# Single and Paired Swaps in a Nanobody Against L-Dopachrome Isomerase

The target is L-dopachrome isomerase from Multicrustacea, and the binder is a nanobody; residues are numbered sequentially along each chain.

Target sequence: MPQLEISTNIPKEKVTSDIILTLSKELTAAVGKPEQYITVRVLPDQLMSFGGTLEPCATAHIMSIGKLGIEENKAIAAKIFSAVEKLLGIPNDRMYILFNDQPSSNVGFKGTTFHQILGR

Starting binder sequence, the first template: QVQLVESGGGLVQPGGSLRLSCVDSRSLVSKYDSNWYRQAPGKERELVAALRRRGTTYYADSVKGRFTISRDNAKNTVYLQMRDLKPEDTAVYYCNLFSPRRRGRDPWGQGTQVTVSS

A model of the two together, with the target as the first chain:
Amino acid sequence: MPQLEISTNIPKEKVTSDIILTLSKELTAAVGKPEQYITVRVLPDQLMSFGGTLEPCATAHIMSIGKLGIEENKAIAAKIFSAVEKLLGIPNDRMYILFNDQPSSNVGFKGTTFHQILGR
Amino acid sequence: QVQLVESGGGLVQPGGSLRLSCVDSRSLVSKYDSNWYRQAPGKERELVAALRRRGTTYYADSVKGRFTISRDNAKNTVYLQMRDLKPEDTAVYYCNLFSPRRRGRDPWGQGTQVTVSS
Repeated sequence: MPQLEISTNIPKEKVTSDIILTLSKELTAAVGKPEQYITVRVLPDQLMSFGGTLEPCATAHIMSIGKLGIEENKAIAAKIFSAVEKLLGIPNDRMYILFNDQPSSNVGFKGTTFHQILGR
Repeated sequence: QVQLVESGGGLVQPGGSLRLSCVDSRSLVSKYDSNWYRQAPGKERELVAALRRRGTTYYADSVKGRFTISRDNAKNTVYLQMRDLKPEDTAVYYCNLFSPRRRGRDPWGQGTQVTVSS
């Protein structure tokens, strides 16, 4: 159920498949859910700014069914900001992360919702 | 124009060492994030090591503990020291400089071949 989506002005040729798989492992560790339910997407080559400049920057969304409380989000943010800086070179003061905690009824999978899959 | 040249590749036996160099005659390496990528035949290019301007480093799990990225600002050179080389390290290695202040695509070199064979 966890999703990480990153939109960035980093060029596509710098965003390799190993970076995507490494981010998947980082999100797995950060949220503590099985990697088989995790999806990661990086949208490179985006025309975007941060603070009025076009230097490297990003916006990120993290969705999960639960596990996105106040303290959990602080810990997840620390891990994801660090991973993104290491892998993509985006400083932590040039990216926003939006956390989106969803009820199980709002996430579809296997032809139904997680409300049904989780017996809720 | 930016002229980026990788060098230091070659044929080496397993367990051996090589040091790759990346020189850019027109750019200050201190103002760029420095990256080493590699591409083996039939595989996608992968990020091997990075040195960010702020000093943070990254290493792929496959090379962690064996490879070291560094920069010599006086010589305007980026290095990749490779130790304990393995056949799976065989690839063309590319240096890439990435400036947070430069828009558009960063320059790529022609690469340097590393071959690890018994």

Every structure and every binding outcome below is computed; none has been measured.

## D33Q

For the candidate D33Q, predicted affinity drops sharply, and the starting design remains the template. D33 lies in CDR1 of the binder, where it makes only a slight contact with G89 of the target. Glutamine is longer than aspartate and carries no charge. The model finds no reliable placement for the altered binder, so there are no new contacts to compare. So small a contact does not explain so large a loss; the acid may matter more within the binder than against the target, but that is an inference.

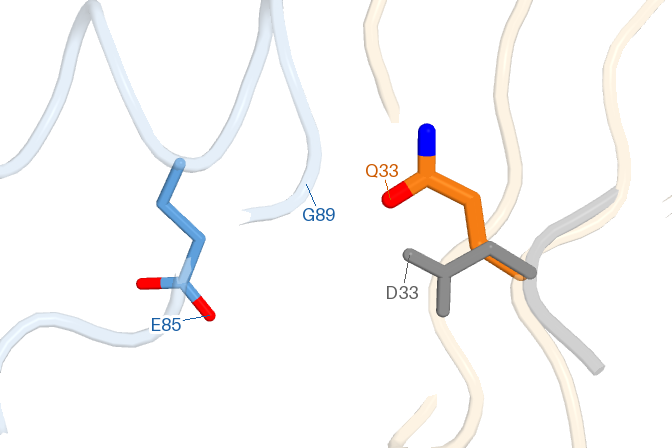
Close-up of D33Q laid onto the template's pose, with the old side chain in gray, the new one in orange and target residues E85 and G89 in blue. Throughout, dashed lines are the polar contacts of just the one model drawn; only those that persist from model to model count as bonds in the text.

## R52Y + R54W

With R52Y + R54W in place, the binder is predicted to hold the target far more loosely, and the template is kept. Both residues belong to CDR2. In the template, the side chain of R52 hydrogen-bonds to the backbone of target residues E85, K86 and L87 and packs against G89, while R54 rests on P91 and forms a salt bridge with D93. The candidate yields no dependable pose. Both swaps replace a charged side chain with an aromatic one, which probably cannot replace the polar contacts of the arginines. Because the two changes arrive together, the loss cannot be assigned to either.

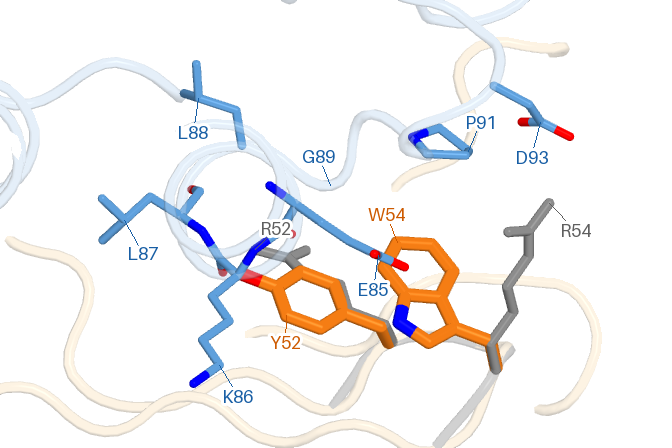
Close-up of R52Y + R54W laid onto the template's pose, with target residues E85, K86, L87, L88, G89, P91 and D93.

## D33N + T56R

When D33N + T56R is modelled, the complex with the target is strongly destabilized, and the template does not change. D33N removes the charge of the CDR1 acid while nearly preserving its size. T56, in CDR2, packs against K86 of the target, and T56R puts a positive side chain beside that lysine. Repulsion between like charges is a plausible contributor. The model settles on no trustworthy arrangement, however, and the pair does not show which swap does the damage.

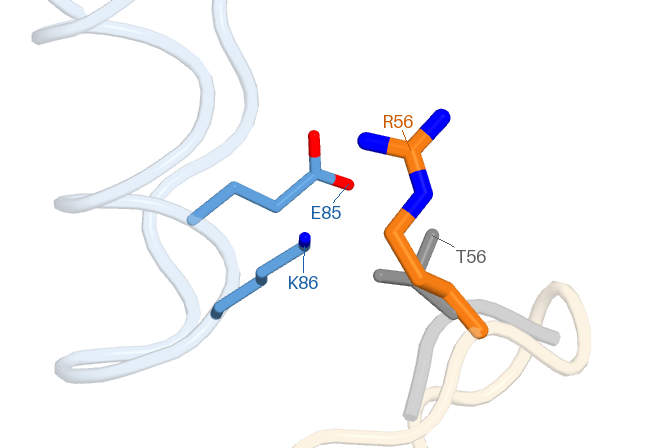
Close-up of T56R laid onto the template's pose, with target residues E85 and K86.

## F98H + D106E

For F98H + D106E, the affinity call is again steeply down by prediction, so the template stays in place. Both positions are in CDR3. F98 packs against target residues I10, P11, K14 and P56, and D106 forms a salt bridge with K14. Histidine is smaller and more polar than phenylalanine, which probably suits this largely apolar patch less well. Glutamate keeps the negative charge of aspartate but is longer. With no confident placement of the candidate, the two effects cannot be separated.

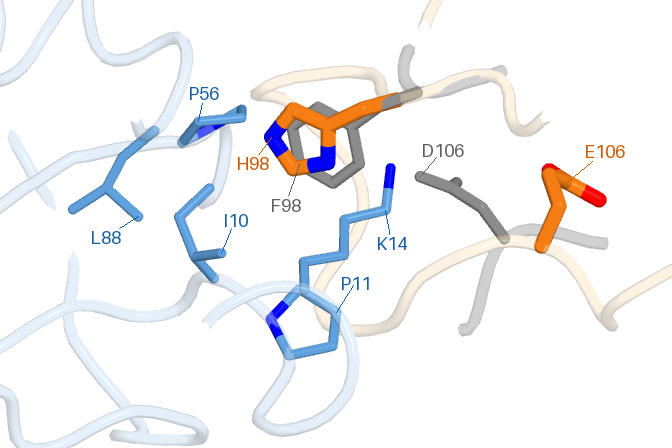
Close-up of F98H + D106E laid onto the template's pose, with target residues I10, P11, K14, P56 and L88.

## D106N

With D106N adopted on its own, the binder is expected to bind the target much more loosely; the starting design is still the template. Here the swap stands alone. Asparagine is close to aspartate in size but has no charge, so it cannot form the salt bridge that D106 makes with K14 of the target. Loss of that charge pairing is the likely reason, although the model gives no firm pose in which to check it.

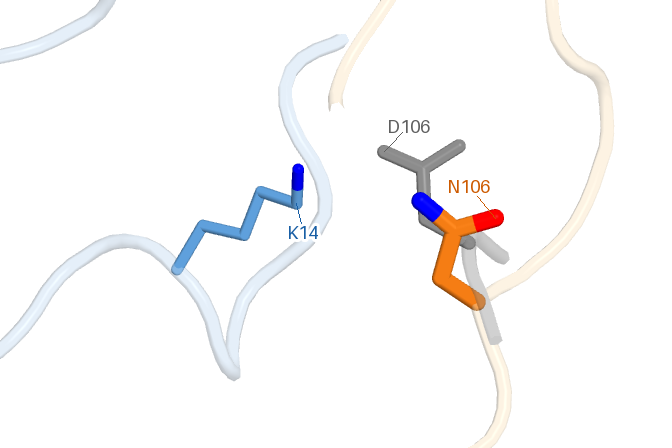
Close-up of D106N laid onto the template's pose, with target residue K14.

## R103K

When R103K is modelled, the predicted complex is destabilized, plainly but less severely than in the candidates above, and the template is retained. R103, in CDR3, packs against L54 of the target. Lysine keeps the positive charge, so a change of net charge cannot be the cause. It lacks arginine's broad, flat end group and may cover the leucine less well. This is a tentative reading, since the candidate's own contacts cannot be modelled with confidence.

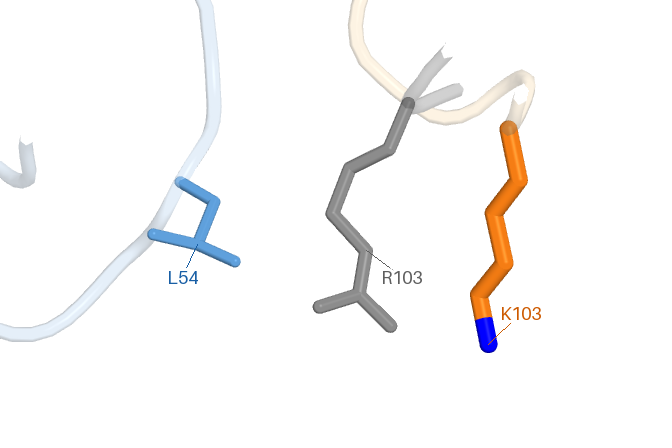
Close-up of R103K, with target residue L54.

## F98L

For F98L, predicted affinity goes up, a clear improvement, and this candidate becomes the new template. The CDR3 side chain changes from a large aromatic to a smaller aliphatic one. F98 packs against target residues I10, P11, K14 and P56; L98 keeps I10 and K14 and gives up the two prolines. Nearby, binder residue P100 no longer packs on P56, and R103 no longer packs on L54. In exchange, the backbone of L97 gains a hydrogen bond to K14 of the target. That bond may offset the lost packing, while leucine still offers I10 an apolar partner.

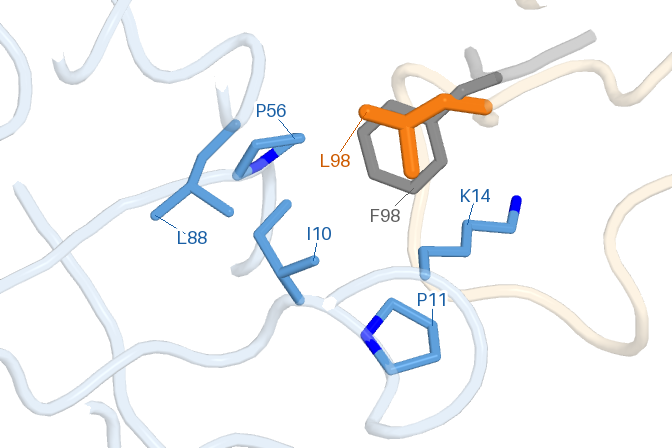
Close-up of F98L, with target residues I10, P11, K14, P56 and L88.

## R52E + Y58F

With R52E + Y58F introduced into the F98L template, the binder is predicted to bind the target far more loosely, and the pair is not carried forward. R52 still holds the backbone of target residues E85, K86 and L87 through its side chain. Glutamate reverses its charge and places an acid near the target's own E85, a likely source of repulsion. Y58, also in CDR2, packs on K86 and L87; phenylalanine keeps the ring and loses only the hydroxyl. The modelled complex has no reliable pose, and the pair leaves the share of each swap open.

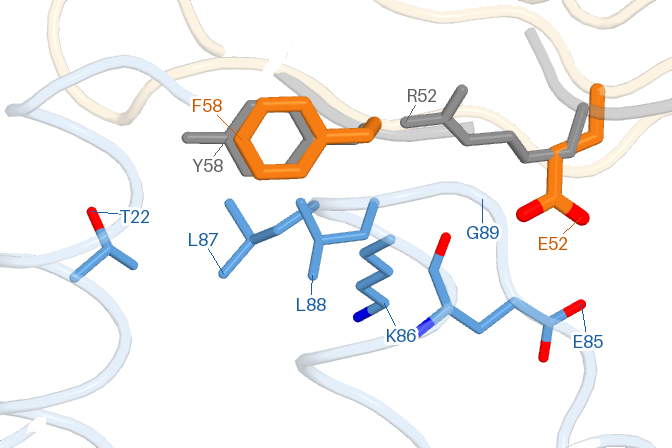
Close-up of R52E + Y58F laid onto the template's pose, with target residues T22, E85, K86, L87, L88 and G89.

## R52S

When R52S is modelled alone, the complex is again strongly destabilized by prediction, and the F98L design remains the template. This candidate isolates position 52. Serine can form hydrogen bonds, but it is far shorter than arginine and has no charge. It probably cannot reach the backbone of E85, K86 and L87 on the target, nor fill the space beside G89. The binder is not placed with any confidence, which agrees with a central role for R52.

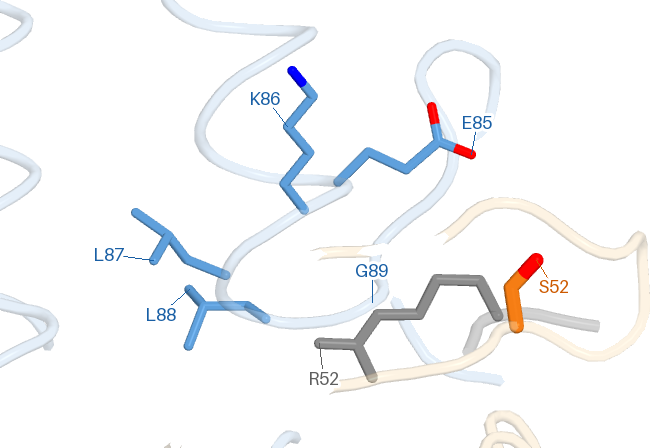
Close-up of R52S laid onto the template's pose, with target residues E85, K86, L87, L88 and G89.

## D33Q, Revisited

For D33Q, now tried on the F98L template, predicted affinity falls steeply once more, and the swap is again left out. As before, the CDR1 acid makes only a slight contact with G89 of the target, and glutamine removes its charge. The improved CDR3 does not rescue the change: no dependable pose emerges. The interface contacts still do not account for the size of the effect.

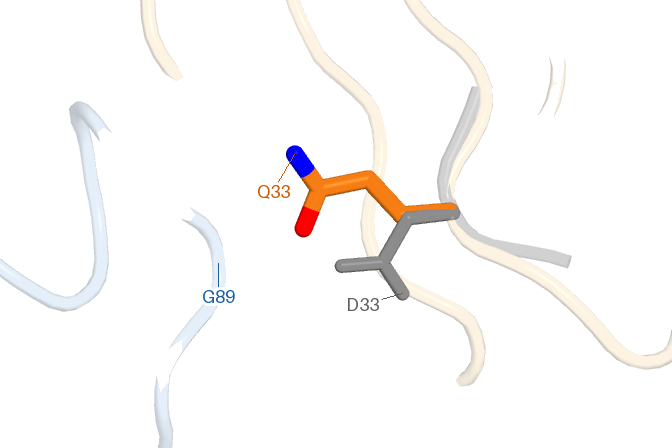
Close-up of D33Q laid onto the pose of the F98L template, with target residue G89.

## D33F + P100L

With D33F + P100L in place, the binder is expected to bind far more loosely, and the template is unchanged. D33F replaces the CDR1 acid, which sits by G89 of the target, with a large apolar ring. P100, in CDR3, has only slight contact with target residues E55 and P56; leucine stays apolar but lacks proline's rigid ring. Losing the acid is the more suspect change, because D33Q fails without any help. No confident pose is available to test this, and P100L is never seen alone.

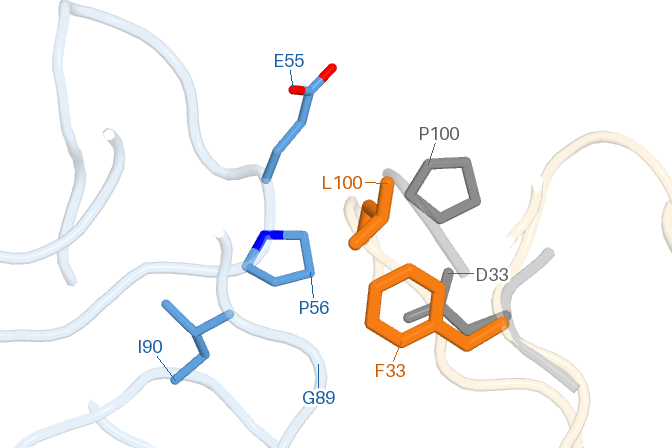
Close-up of D33F + P100L laid onto the template's pose, with target residues E55, P56, G89 and I90.

## A50T + P100F

When A50T + P100F is modelled, the predicted complex is strongly destabilized, so the F98L design continues as the template. A50, in CDR2, lightly touches K86 of the target, and threonine is bulkier and more polar. P100F puts a large aromatic side chain near E55 and P56. Either swap could disturb the fit, but the model provides no settled arrangement, and neither contact is strong enough to show which is responsible.

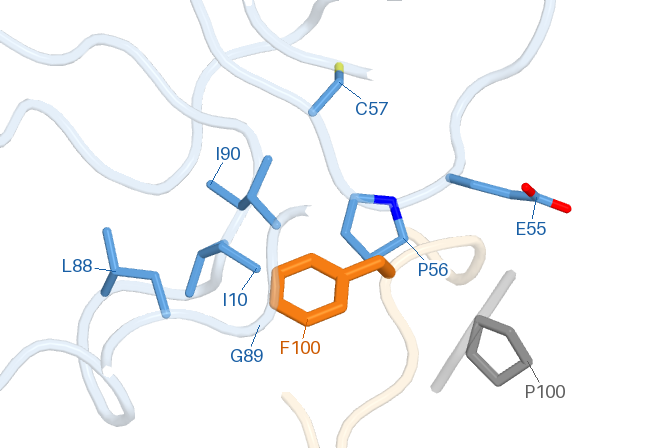
Close-up of P100F laid onto the template's pose, with target residues I10, E55, P56, C57, L88, G89 and I90.

## R52S + L98Q

For R52S + L98Q, predicted affinity is sharply down, and the template holds. R52S has already failed alone on this same template, so it may be sufficient to explain the result. L98Q replaces the leucine that packs on target residues I10 and K14 with a polar side chain, a doubtful match for I10. Its own effect remains hidden, since the pair gives no reliable pose.

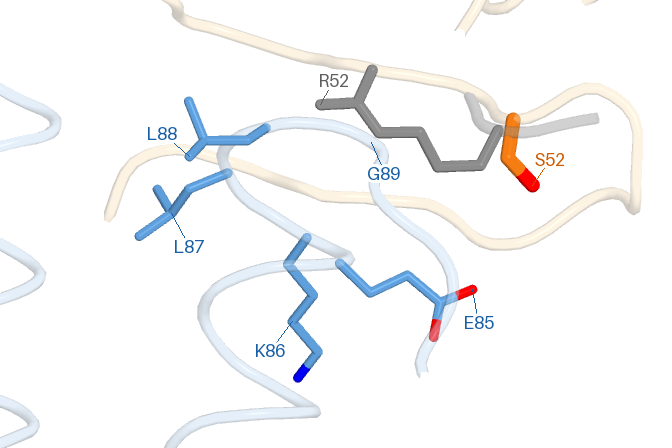
Close-up of R52S laid onto the template's pose, with target residues E85, K86, L87, L88 and G89.

## T56A + R102L

With T56A + R102L adopted, the binder is predicted to bind the target more tightly, a plain gain, and both swaps enter the template alongside F98L. In CDR2, T56 packs on K86 of the target, whereas A56 makes only a slight contact there. In CDR3, R102 packs on target residues P11 and L54, whereas L102 has no steady contact with the target. On paper the interface loses contacts, so the contacts do not explain the improvement. Nor does the pair show which swap supplies it.

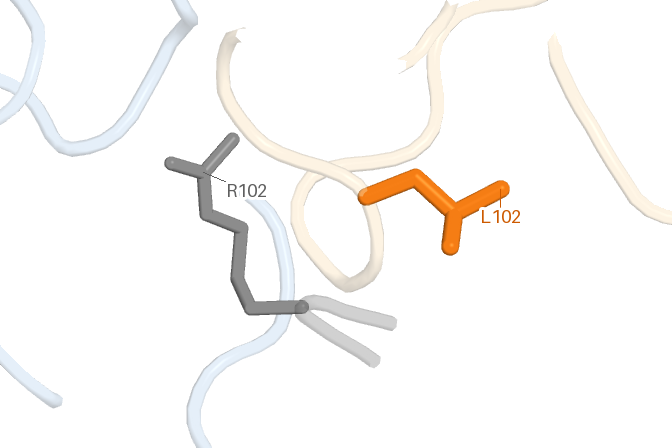
Close-up of R102L, with the old binder laid onto the new pose; no target residue is close enough to be drawn.

## A56I + L98W

When A56I + L98W is modelled, the complex is predicted to be about as stable as before, and the template therefore stays as it is. I56 packs on target residues E85 and K86, where A56 has little contact. L98 packs on I10 and G89; W98 covers I10, P11, K14 and P56 instead. Binder residue R54 also gains a salt bridge with E85. Against these additions, the backbone of L97 loses its hydrogen bond to K14 of the target. Gains and loss may roughly cancel.

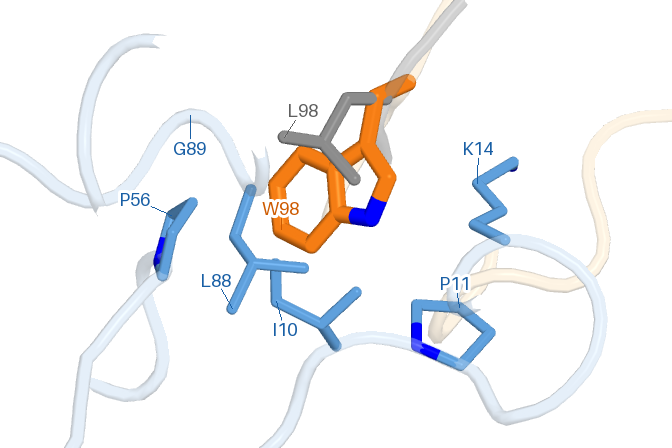
Close-up of L98W, with target residues I10, P11, K14, P56, L88 and G89.

## D33Q + L98W

For D33Q + L98W, the predicted affinity call is far down, and neither swap is kept. L98W has just appeared in a candidate that holds its ground, while D33Q has failed alone on two earlier templates. The acid-to-amide change is thus the likelier culprit, though the pair itself cannot prove it. As with the other swaps at position 33, the model offers no trustworthy pose, and the slight contact with G89 of the target gives no explanation.

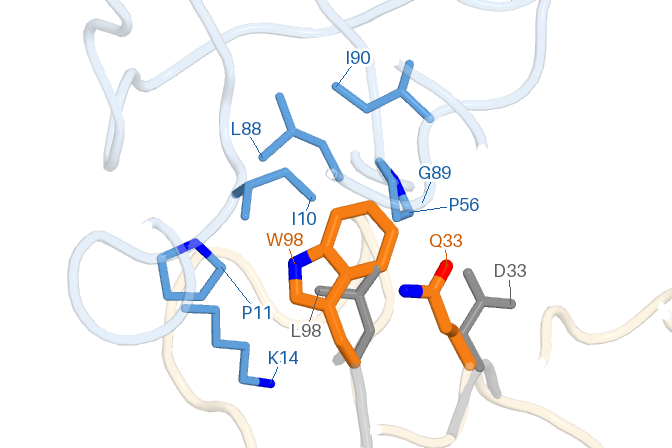
Close-up of D33Q + L98W laid onto the template's pose, with target residues I10, P11, K14, P56, L88, G89 and I90.

## A56I + P100Y

With A56I + P100Y in place, the binder is expected to bind the target more tightly, a plain improvement, and the pair joins the template. This time I56 makes only slight contact with target residues E85 and K86. In CDR3, P100 packs on E55 and P56, while Y100 packs on L54. The neighbouring arginines of CDR2 also change roles: R53 now packs on P91 of the target, and R54 gives up both its packing on P91 and its salt bridge with D93. The tyrosine ring against L54 may contribute to the gain, but the swaps are not tested apart.

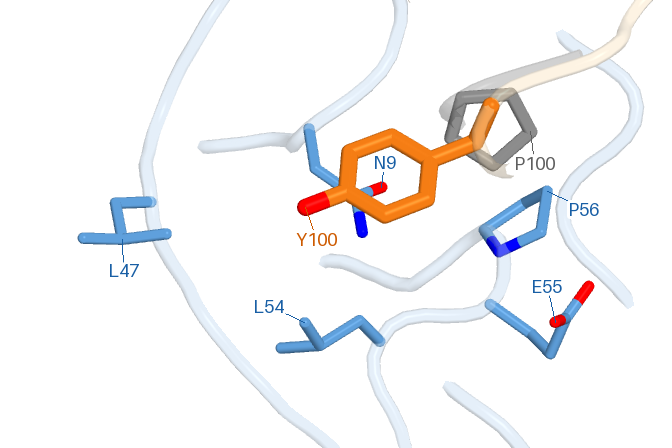
Close-up of P100Y, with target residues N9, L47, L54, E55 and P56.

## R52I + G104I

When R52I + G104I is modelled, the predicted complex is strongly destabilized, and the template keeps R52 and G104. Isoleucine has no polar group in its side chain, so it cannot make the hydrogen bonds that R52 forms with the backbone of target residues E85, K86 and L87; that is the probable cause. G104, in CDR3, has no steady contact with the target, and any effect of making it bulky cannot be separated. The candidate has no confident pose.

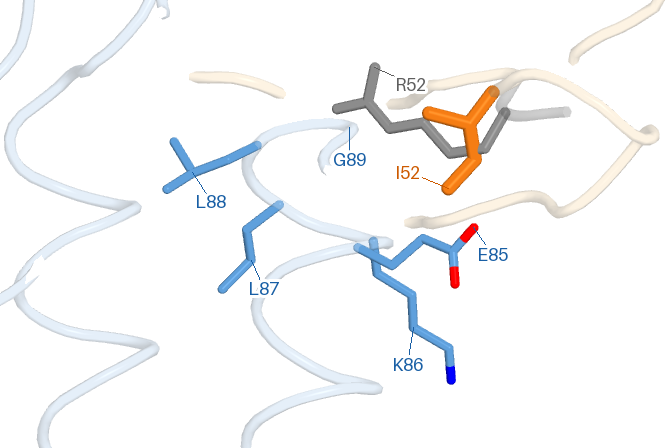
Close-up of R52I laid onto the template's pose, with target residues E85, K86, L87, L88 and G89.

## The Final Design

The best design is the template that emerges from A56I + P100Y. It differs from the starting binder by T56I, F98L, P100Y and R102L, and it is predicted to bind far better than that starting point, in a confidently modelled complex.

Final binder sequence: QVQLVESGGGLVQPGGSLRLSCVDSRSLVSKYDSNWYRQAPGKERELVAALRRRGITYYADSVKGRFTISRDNAKNTVYLQMRDLKPEDTAVYYCNLLSYRLRGRDPWGQGTQVTVSS

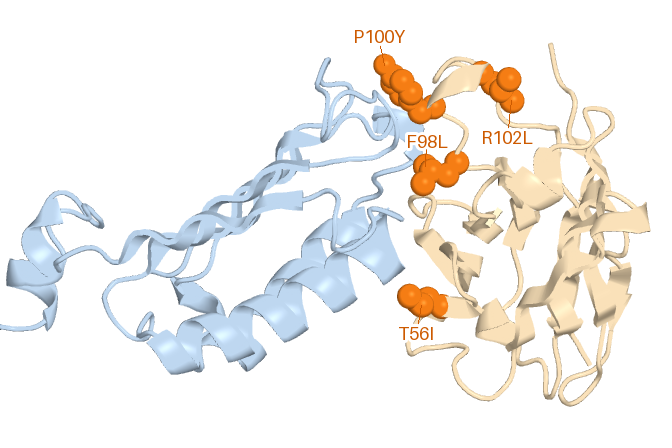
The whole final complex, with the target in pale blue, the binder in pale orange and the side chains that differ from the start as orange spheres.

## What This Target Wants from a Binder

The predictions favor, above all, an arginine at binder position 52. Its side chain holds the backbone of target residues E85, K86 and L87, and every replacement tried, whether aromatic, acidic, small or aliphatic, comes out far worse. Serine does so on its own; the others arrive in pairs. A long side chain able to form several hydrogen bonds appears to be needed here.

Position 33 is just as sensitive. Glutamine fails alone on two templates, and asparagine and phenylalanine fail in company. Keeping the aspartate is the favored course, even though its slight contact with G89 does not reveal why.

At position 98, facing I10, an apolar side chain is favored. Leucine improves on phenylalanine, and tryptophan breaks even alongside A56I. Histidine and glutamine appear only in failing pairs, so the case against polar groups is suggestive rather than proven. The hydrogen bond from the backbone of L97 to K14 accompanies leucine in the final design.

Around the rest of CDR3 the lessons are less certain. Tyrosine at position 100 packs on L54 in a successful pair, yet phenylalanine and leucine there belong to failing ones, so an apolar or aromatic side chain is no guarantee. Leucine at 102 and isoleucine at 56 also belong to the final design without having been isolated, and the one arginine tried at 56, beside K86, sits in a failing pair. On the starting template, D106 is best left acidic and R103 left as arginine, though neither is among the main contacts of the final interface.

Several final contacts are never varied and so remain untested: Y37 with K14 and T16, E44 with S17, E46 with D18, L47 with D18, I19 and L87, R101 with E55, and W108 with E13. They suggest a surface that accepts both polar and apolar partners. The predictions favor leaving this framework in place, preserving R52 and D33, and making further changes in CDR3 one at a time.